The target is a four helix bundle protein from the Terrabacteria group, possibly one domain of it: MSDYRTLDVWQLSHATRLEIYRLTASYPSSEQFGLISQTRRAASSITSNVAEGAGRGSRREYGRFLSYAIGSANETEDHLLLARDLGYLQPDTWRSITERLERIRSMLIRLRSYLLSAPNDAYPTTGNG

The starting antibody Fv, numbered sequentially along each chain: VH: QVQLVQSGAEVKKPGESVKVSCKASGYTFTDYIMHWVRQAPGQGLEWMGWIFPNRDGTQYNEKFKGRVTITADKSTSTAYMELSSLRSEDTAVYYCAREGERGAYWGQGTTVTVSS VL: DIQMTQSPSSLSASVGDRVTITCKASQNVIKFLAWYQQKPGKAPKLLISSATSLQSGVPSRFSGSGSGTDFTLTISSLQPEDFATYFCQQYLYERLTFGQGTKVEIK

In silico complex, binder last:
């Protein structure tokens, strides 16, 4: 998986999954195989789908895995909303991480749009410096 | 070609509201977060908030909480920033800026002057 | 919230000089740090993202370095068009914050 770790979206998603592991560690132990496990898996699936897509041999396949990553971001948001409503997350904490998920979704969507709709142009980059 | 065209300069009195528009073209409006940033005369850049038009998700700088509203109209590819209860220290140039990998694209800026 | 502190706040330099501007984050921002250039009356222009990644069309005399909390923008040989104000900006956290700026002036 040579270059996926250099992608901004992967790094932001990885930082987010680390924070989710920290946050879910303070949930009630009764949630160990419920919300704790489910939320951690969904958050990890964001980074995993980016890594898997980056290893594929076509733009179409890469884009498909970015769609899966977007779905995982949505699932993570859903679990975090439930955790907030159950009182496991403070509202400010929930808002902070949910807003970061919006940024992650934007990055995934525009990378996918570039890969699926750009016929011959290079992917727009932040530079090759 | 990406363009962000902002509405014209405004002169306001304290206590009024201002709504600045930012019309986007040359890209898929719903794919990109739009930021609002202001700059008071002789001062640095101050982030106000953003909107992701795809889902209407927003985030605001807590300094402006309750006074700023950011919206988007997908049918016209236009983002809006409304600042209420204006004060003299709100005098600034207000920018929209689209997040992106090839560099941020900034609007031309909208000067808002708040004077009594 | 994250404070971004630039140093120096202003400097005077001659064409051809090497210019170094530093930016310190109050918390670890990993590599989610951008540098902008702004000329009077103009919108800011993105120079560098991800701490080190030079934007397309930006001259190679500009470079960025650092990670975590300490970051540097370097102009290896200052040109007349480089006299401007430079800002750092973090984008790891949901609230984006900018440094206060560094004004680079002709000596």
């Amino acid at each position: 998986m040579s270059d996926y770790r250099t992608l901004d979206v992967w790094q932001l998603s990885h930082a987010t999954r680390l924070e989710i592991y920290r946050l879910t560690a303070s949930y009630p132990s009764s949630e160990q195989f419920g919300l704790i496990s489910q939320t951690r898996r969904a958050a990890s699936s964001i980074t995993s789908n980016v890594a898997e897509g980056a290893g594929r041999g076509s733009r179409r396949e890469y884009g498909r895995f970015l769609s899966y990553a977007i779905g995982s971001a949505n699932e993570t948001e859903d679990h975090l909303l439930l955790a907030r409503d159950l009182g496991y997350l403070q509202p400010d904490t929930w808002r902070s991480i949910t807003e970061r998920l919006e940024r992650i979704r934007s990055m995934l969507i525009r990378l996918r749009s570039y890969l699926l709709s750009a016929p011959n142009d290079a992917y727009p980059t932040t530079g090759n410096g | 070609q990406v363009q962000l065209v902002q509405s014209g300069a405004e002169v306001k009195k304290p206590g009024e509201s201002v709504k600045v528009s930012c019309k986007a073209s040359g890209y898929t409006f719903t794919d990109y977060i739009m930021h609002w940033v202001r700059q008071a005369p002789g001062q640095g850049l101050e982030w106000m908030g953003w909107i992701f038009p795809n889902r209407d998700g927003t985030q605001y700088n807590e300094k402006f909480k309750g006074r700023v509203t950011i919206t988007a109209d997908k049918s016209t590819s236009t983002a809006y920033m409304e600042l209420s209860s204006l004060r003299s220290e709100d005098t600034a140039v207000y920018y929209c800026a689209r997040e992106g990998e090839r560099g941020a694209y900034w609007g031309q800026g909208t000067t808002v002057t708040v004077s009594s | 919230d994250i404070q971004m502190t630039q140093s120096p706040s202003s400097l005077s330099a001659s064409v051809g000089d090497r210019v170094t501007i530093t930016c310190k984050a109050s918390q670890n921002v990993i590599k989610f740090l951008a540098w902008y250039q702004q000329k009077p009356g103009k919108a800011p222009k993105l120079l560098i993202s991800s701490a080190t990644s030079l934007q397309s069309g930006v001259p190679s005399r500009f470079s960025g370095s650092g990670s975590g909390t300490d970051f540097t923008l370097t102009i290896s040989s200052l040109q007349p068009e480089d006299f401007a104000t430079y800002f750092c900006q973090q984008y790891l956290y949901e609230r984006l914050t900018f440094g206060q700026g560094t004004k680079v002036e002709i000596k």

All structures and effects on binding described here come from computation, and none was measured experimentally.

## Variant 1: VL L92Y

VL Leu92, in CDR-L3, only grazes target Leu12, Ala15 and Arg100. With L92Y, predicted binding comes out stronger than for the starting design, and this variant becomes the current lead.

The tyrosine rests against target Leu12 and Ala15. Its larger ring probably reaches a hydrophobic patch on the helix that leucine is too short to cover.

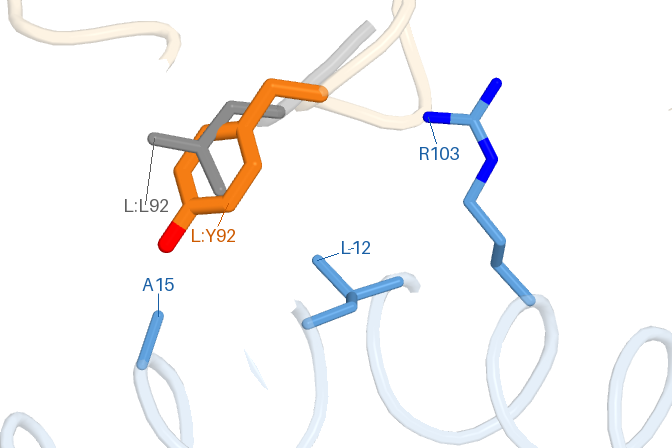
VL L92Y beside target Leu12, Ala15 and Arg103, with the old side chain gray, the new one orange and target residues blue. In every panel, a dashed line is a polar contact in that particular model; the description keeps to bonds found in a majority of the models.

## Variant 2: VL R95H

VL Arg95, also in CDR-L3, makes marginal contact with the target's own Arg95. R95H doesn't appreciably move predicted binding, so the current lead stays.

Histidine finds no lasting partner. Separating two positive charges might seem useful, but these arginines probably interact too little for it to matter.

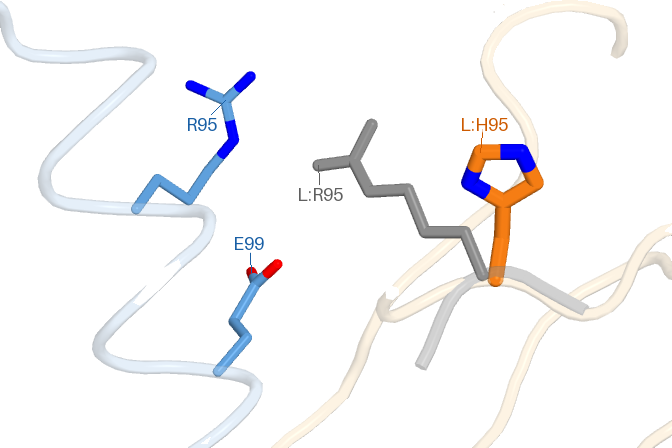
VL R95H with target Arg95 and Glu99.

## Variant 3: VL I30D

VL Ile30, in CDR-L1, lightly brushes target Ala15. Modelled with the target, the I30D variant appears to be a far weaker binder than the current lead and is dropped.

No reliable pose emerges, so the new contacts are unknown. One plausible cost is placing a carboxylate, which needs water or polar partners, beside the target's hydrophobic Leu12 and Ala15.

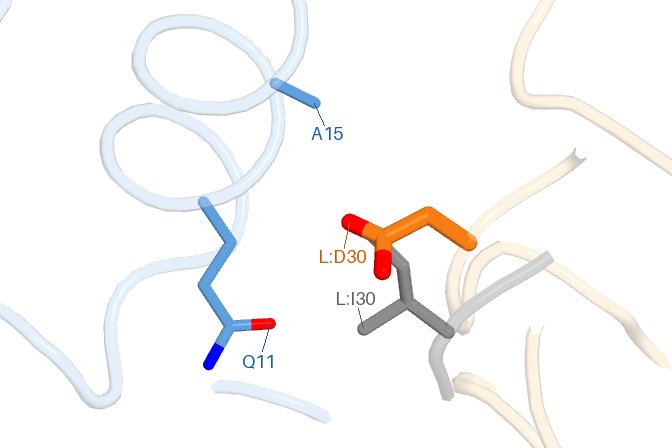
VL I30D with target Gln11 and Ala15.

## Variant 4: VH R55W

VH Arg55, in CDR-H2, forms salt bridges with target Glu77 and Glu102 and lies against target Arg105 despite their like charges. The R55W substitution sharply reduces predicted affinity, and arginine stays.

The variant cannot be placed on the target with confidence. Tryptophan offers bulk but cannot form salt bridges, which likely outweighs any relief from charge repulsion.

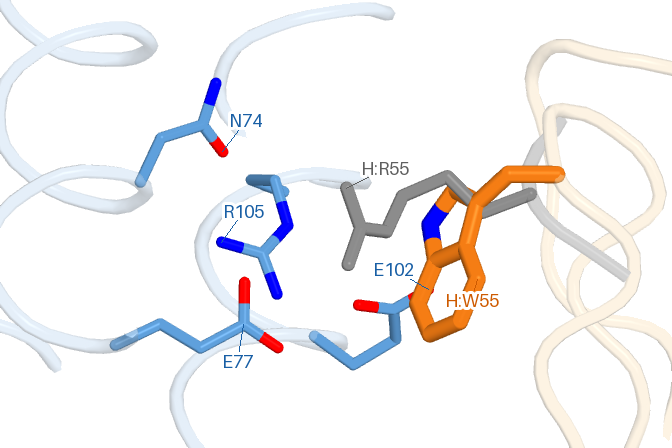
VH R55W laid onto the current lead's pose, with target Asn74, Glu77, Glu102 and Arg105.

## Variant 5: VL E94S

VL Glu94, in CDR-L3, sits against target Glu99, bringing two negative charges together. The computed effect of E94S on binding is favorable, and it joins VL L92Y in the current lead.

Serine still touches target Glu99, but carries no charge. Removing the repulsion seems to be worth more than the hydrogen bond that VH Gln59 loses to the same glutamate.

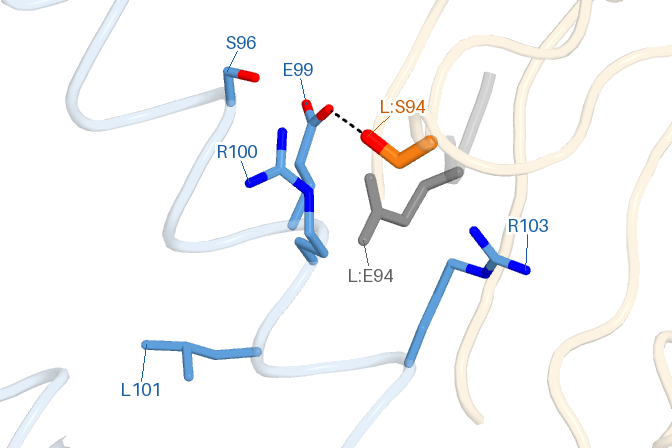
VL E94S with target Ser96, Glu99, Arg100, Leu101 and Arg103.

## Variant 6: VH Y32E

VH Tyr32, in CDR-H1, lies against target Arg110. Once Y32E is in the sequence, expected affinity is much lower, so the mutation is discarded.

The glutamate keeps the contact and forms a salt bridge to target Arg110. However, VH Glu101 loses its own bridge to that arginine and ends up near the negative target Asp8. The new acid may simply displace an existing partner while sacrificing an aromatic ring.

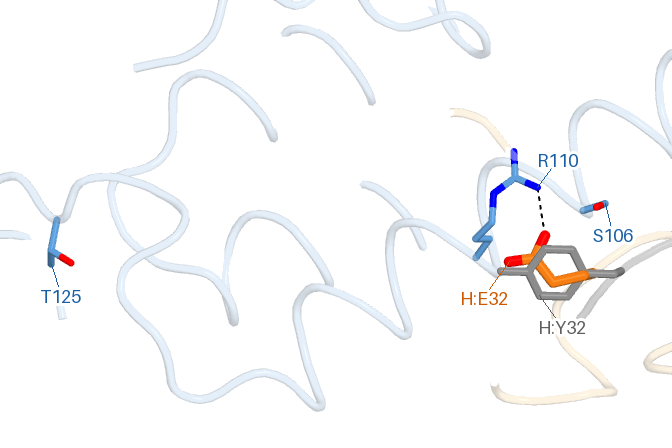
VH Y32E with target Ser106, Arg110 and Thr125.

## Variant 7: VH G26N

VH Gly26, in CDR-H1, has no consistent contact with the target. With G26N, predicted binding comes out about equal to that of the current lead, which is retained.

Asparagine doesn't engage the target either, suggesting that this position lies outside the binding surface.

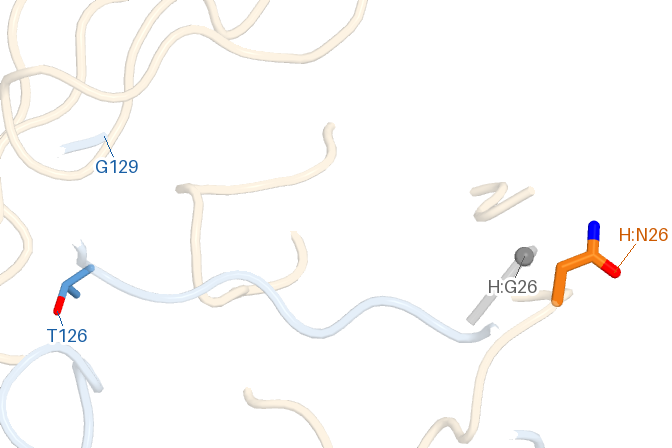
VH G26N with target Thr126 and Gly129.

## Variant 8: VH I33G

VH Ile33, in CDR-H1, presses against target Arg103 and Ser106. I33G severely impairs modelled binding and is not kept.

Glycine loses these contacts and the pose shifts. VH Glu99 gains polar bonds to target Ser106 and Arg110, but VH Asp31 loses its backbone hydrogen bond to that serine, and VH Trp50 and Phe52 leave target Glu99 and Glu102, respectively. Isoleucine's bulk probably helps seat the surrounding residues on the helix.

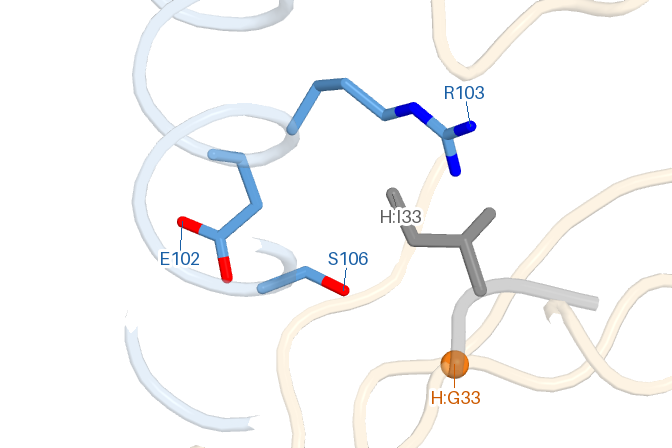
VH I33G with target Glu102, Arg103 and Ser106.

## Variant 9: VH D31T

VH Asp31, in CDR-H1, touches target Ile109 and Arg110 and hydrogen-bonds to target Ser113, with a backbone hydrogen bond to target Ser106 as well. In the modelled complex, D31T looks like a weaker binder, so aspartate remains.

Threonine preserves the backbone bond and the contact with target Ile109, but loses target Ser113 and Arg110. The carboxylate is probably the better hydrogen bond acceptor here. Elsewhere, VL Lys31 lets go of target Gln11.

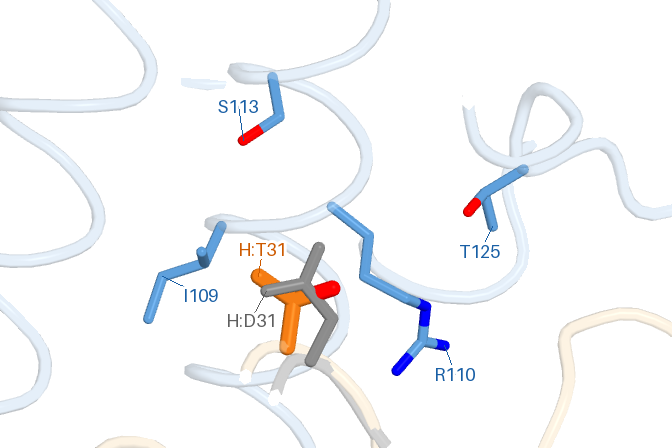
VH D31T with target Ile109, Arg110, Ser113 and Thr125.

## Variant 10: VH G100D

VH Gly100, in CDR-H3, just reaches target Arg110. The G100D substitution is roughly neutral for predicted affinity and is not carried forward.

Aspartate makes the same glancing contact and forms no salt bridge. A nearby opposite charge apparently adds little without the geometry to pair.

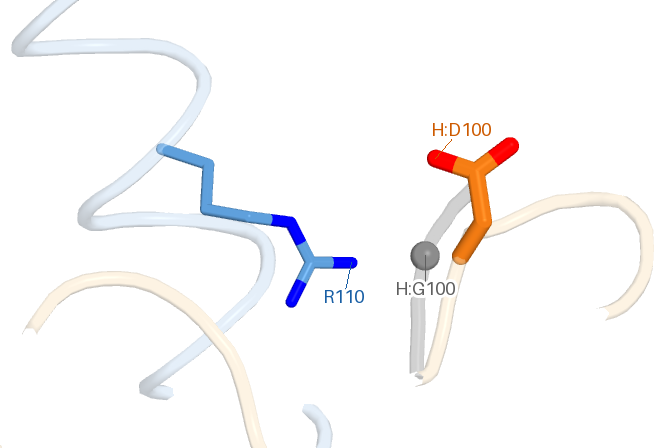
VH G100D with target Arg110.

## Variant 11: VL F32V

VL Phe32, in CDR-L1, covers target Gln11 and Leu12. The predicted effect of F32V on binding is strongly detrimental, leaving the current lead in place.

Valine only skims target Asp8 and Gln11, and VL Lys31 loses its hold on that glutamine. A new backbone hydrogen bond between VL Tyr93 and target Arg103 does not compensate. Valine is probably too short to reach the helix properly.

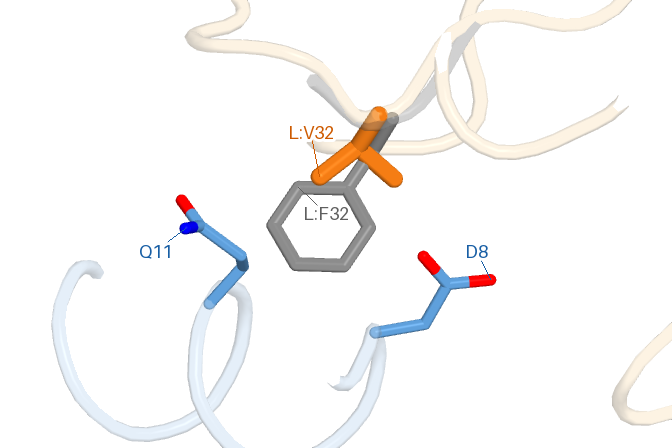
VL F32V with target Asp8 and Gln11, the old binder laid onto the new pose.

## Variant 12: VH P53L + VL K31T + VL F32L

VH Pro53, in CDR-H2, has no stable target contact. In CDR-L1, VL Lys31 touches and hydrogen-bonds to target Gln11, while VL Phe32 rests on target Gln11 and Leu12. Once P53L + K31T + F32L are in the sequence, predicted affinity is much higher, and all three enter the current lead.

VH Leu53 still makes no steady contact, VL Thr31 scarcely meets target Gln11, and VL Leu32 fits against target Asp8 and Leu12. The pose shifts, bringing VH Asn54 onto target Ile109, VH Asp31 against target Ser113, and VH Glu99 into a salt bridge with target Arg110. In exchange, VH Asp31 loses its contacts with target Ser106 and Arg110, and VH Ile33 leaves target Arg103.

The gain may come from this reseating of the Fv, but this variant alone cannot assign it to any one mutation.

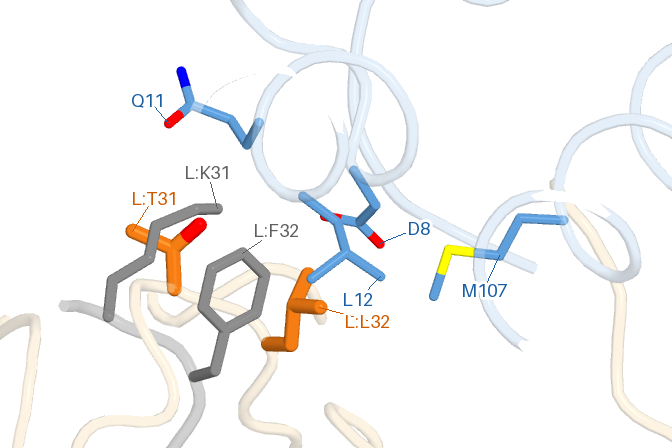
VL K31T + F32L with target Asp8, Gln11, Leu12 and Met107.

## Variant 13: VL L32F

This mutation returns VL Leu32, which contacts target Asp8 and Leu12, to phenylalanine. With L32F, computed binding comes out weaker than for the current lead, so leucine stays.

The ring lies on target Gln11, Leu12 and Ala15, and the pose moves again. Some earlier contacts return, including VH Ile33 on target Arg103, but VH Glu99 loses its salt bridge to target Arg110.

The reversion shows that leucine contributes in this background, though it need not explain the whole previous gain. Taken with the valine result, it suggests a size preference: leucine reaches the helix while allowing a pose that the bulkier ring disfavors.

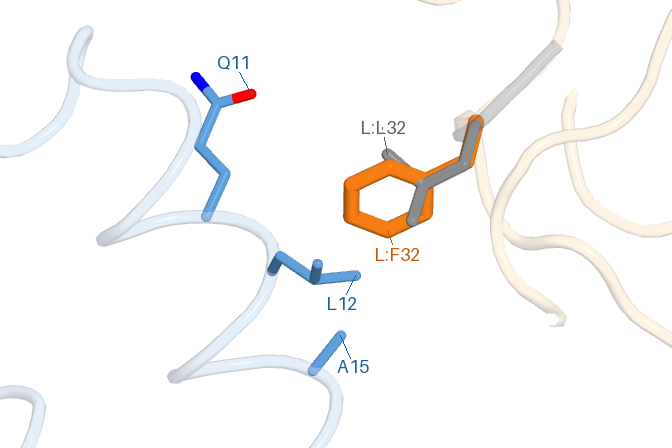
VL L32F with target Gln11, Leu12 and Ala15, the old binder laid onto the new pose.

## Variant 14: VH G57S

VH Gly57, in CDR-H2, makes no persistent target contact. G57S leaves predicted binding about where it is and is not adopted.

Serine just brushes target Glu102, while VH Glu101 and VL Ser94 lose packing against target Arg110 and Arg103, respectively. These changes seem either minor or offsetting.

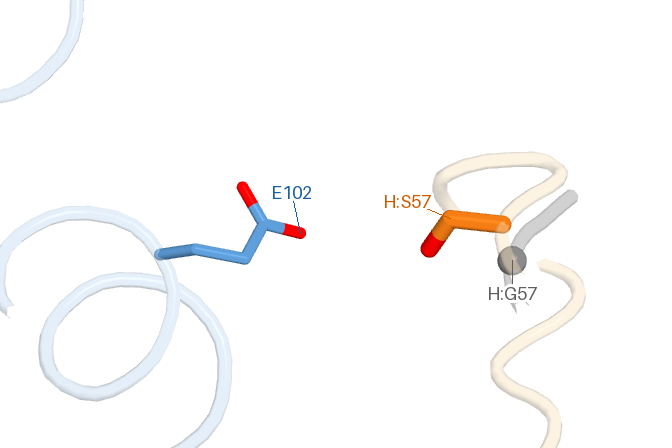
VH G57S with target Glu102.

## What the predictions favor

The best design is variant 12, carrying VH P53L and VL K31T + F32L + L92Y + E94S. It has a confidently modelled interface and is predicted to bind far more strongly than the starting Fv.

Its sequence is: VH: QVQLVQSGAEVKKPGESVKVSCKASGYTFTDYIMHWVRQAPGQGLEWMGWIFLNRDGTQYNEKFKGRVTITADKSTSTAYMELSSLRSEDTAVYYCAREGERGAYWGQGTTVTVSS VL: DIQMTQSPSSLSASVGDRVTITCKASQNVITLLAWYQQKPGKAPKLLISSATSLQSGVPSRFSGSGSGTDFTLTISSLQPEDFATYFCQQYYYSRLTFGQGTKVEIK

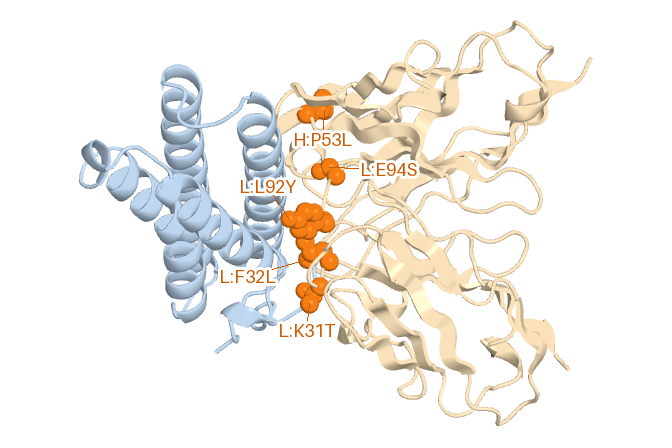
The final complex, with the target pale blue, the binder pale orange and side chains that differ from the start as orange spheres.

Around target Leu12 and Ala15, the predictions favor well-fitted hydrophobic or aromatic side chains: isoleucine at VL 30, tyrosine at VL 92 and, alongside VH Leu53 and VL Thr31, leucine at VL 32. Near target Glu99, they prefer a small neutral serine at VL 94.

Along the target helix from Glu102 to Tyr114, they favor matched polar partners supported by packing. VH Arg55 pairs with target Glu102, VH Asp31 hydrogen-bonds to target Ser113, and VH Tyr32 and Ile33 supply aromatic and aliphatic bulk. VH Glu99 and Glu101 already pair with target Arg110, and neither extra acid tried nearby helps.

The changes to avoid, by these predictions, are acids at VL 30, VL 94 or VH 32, loss of the charged side chains at VH 31 or VH 55, and shrinking VH 33 to glycine or VL 32 to valine.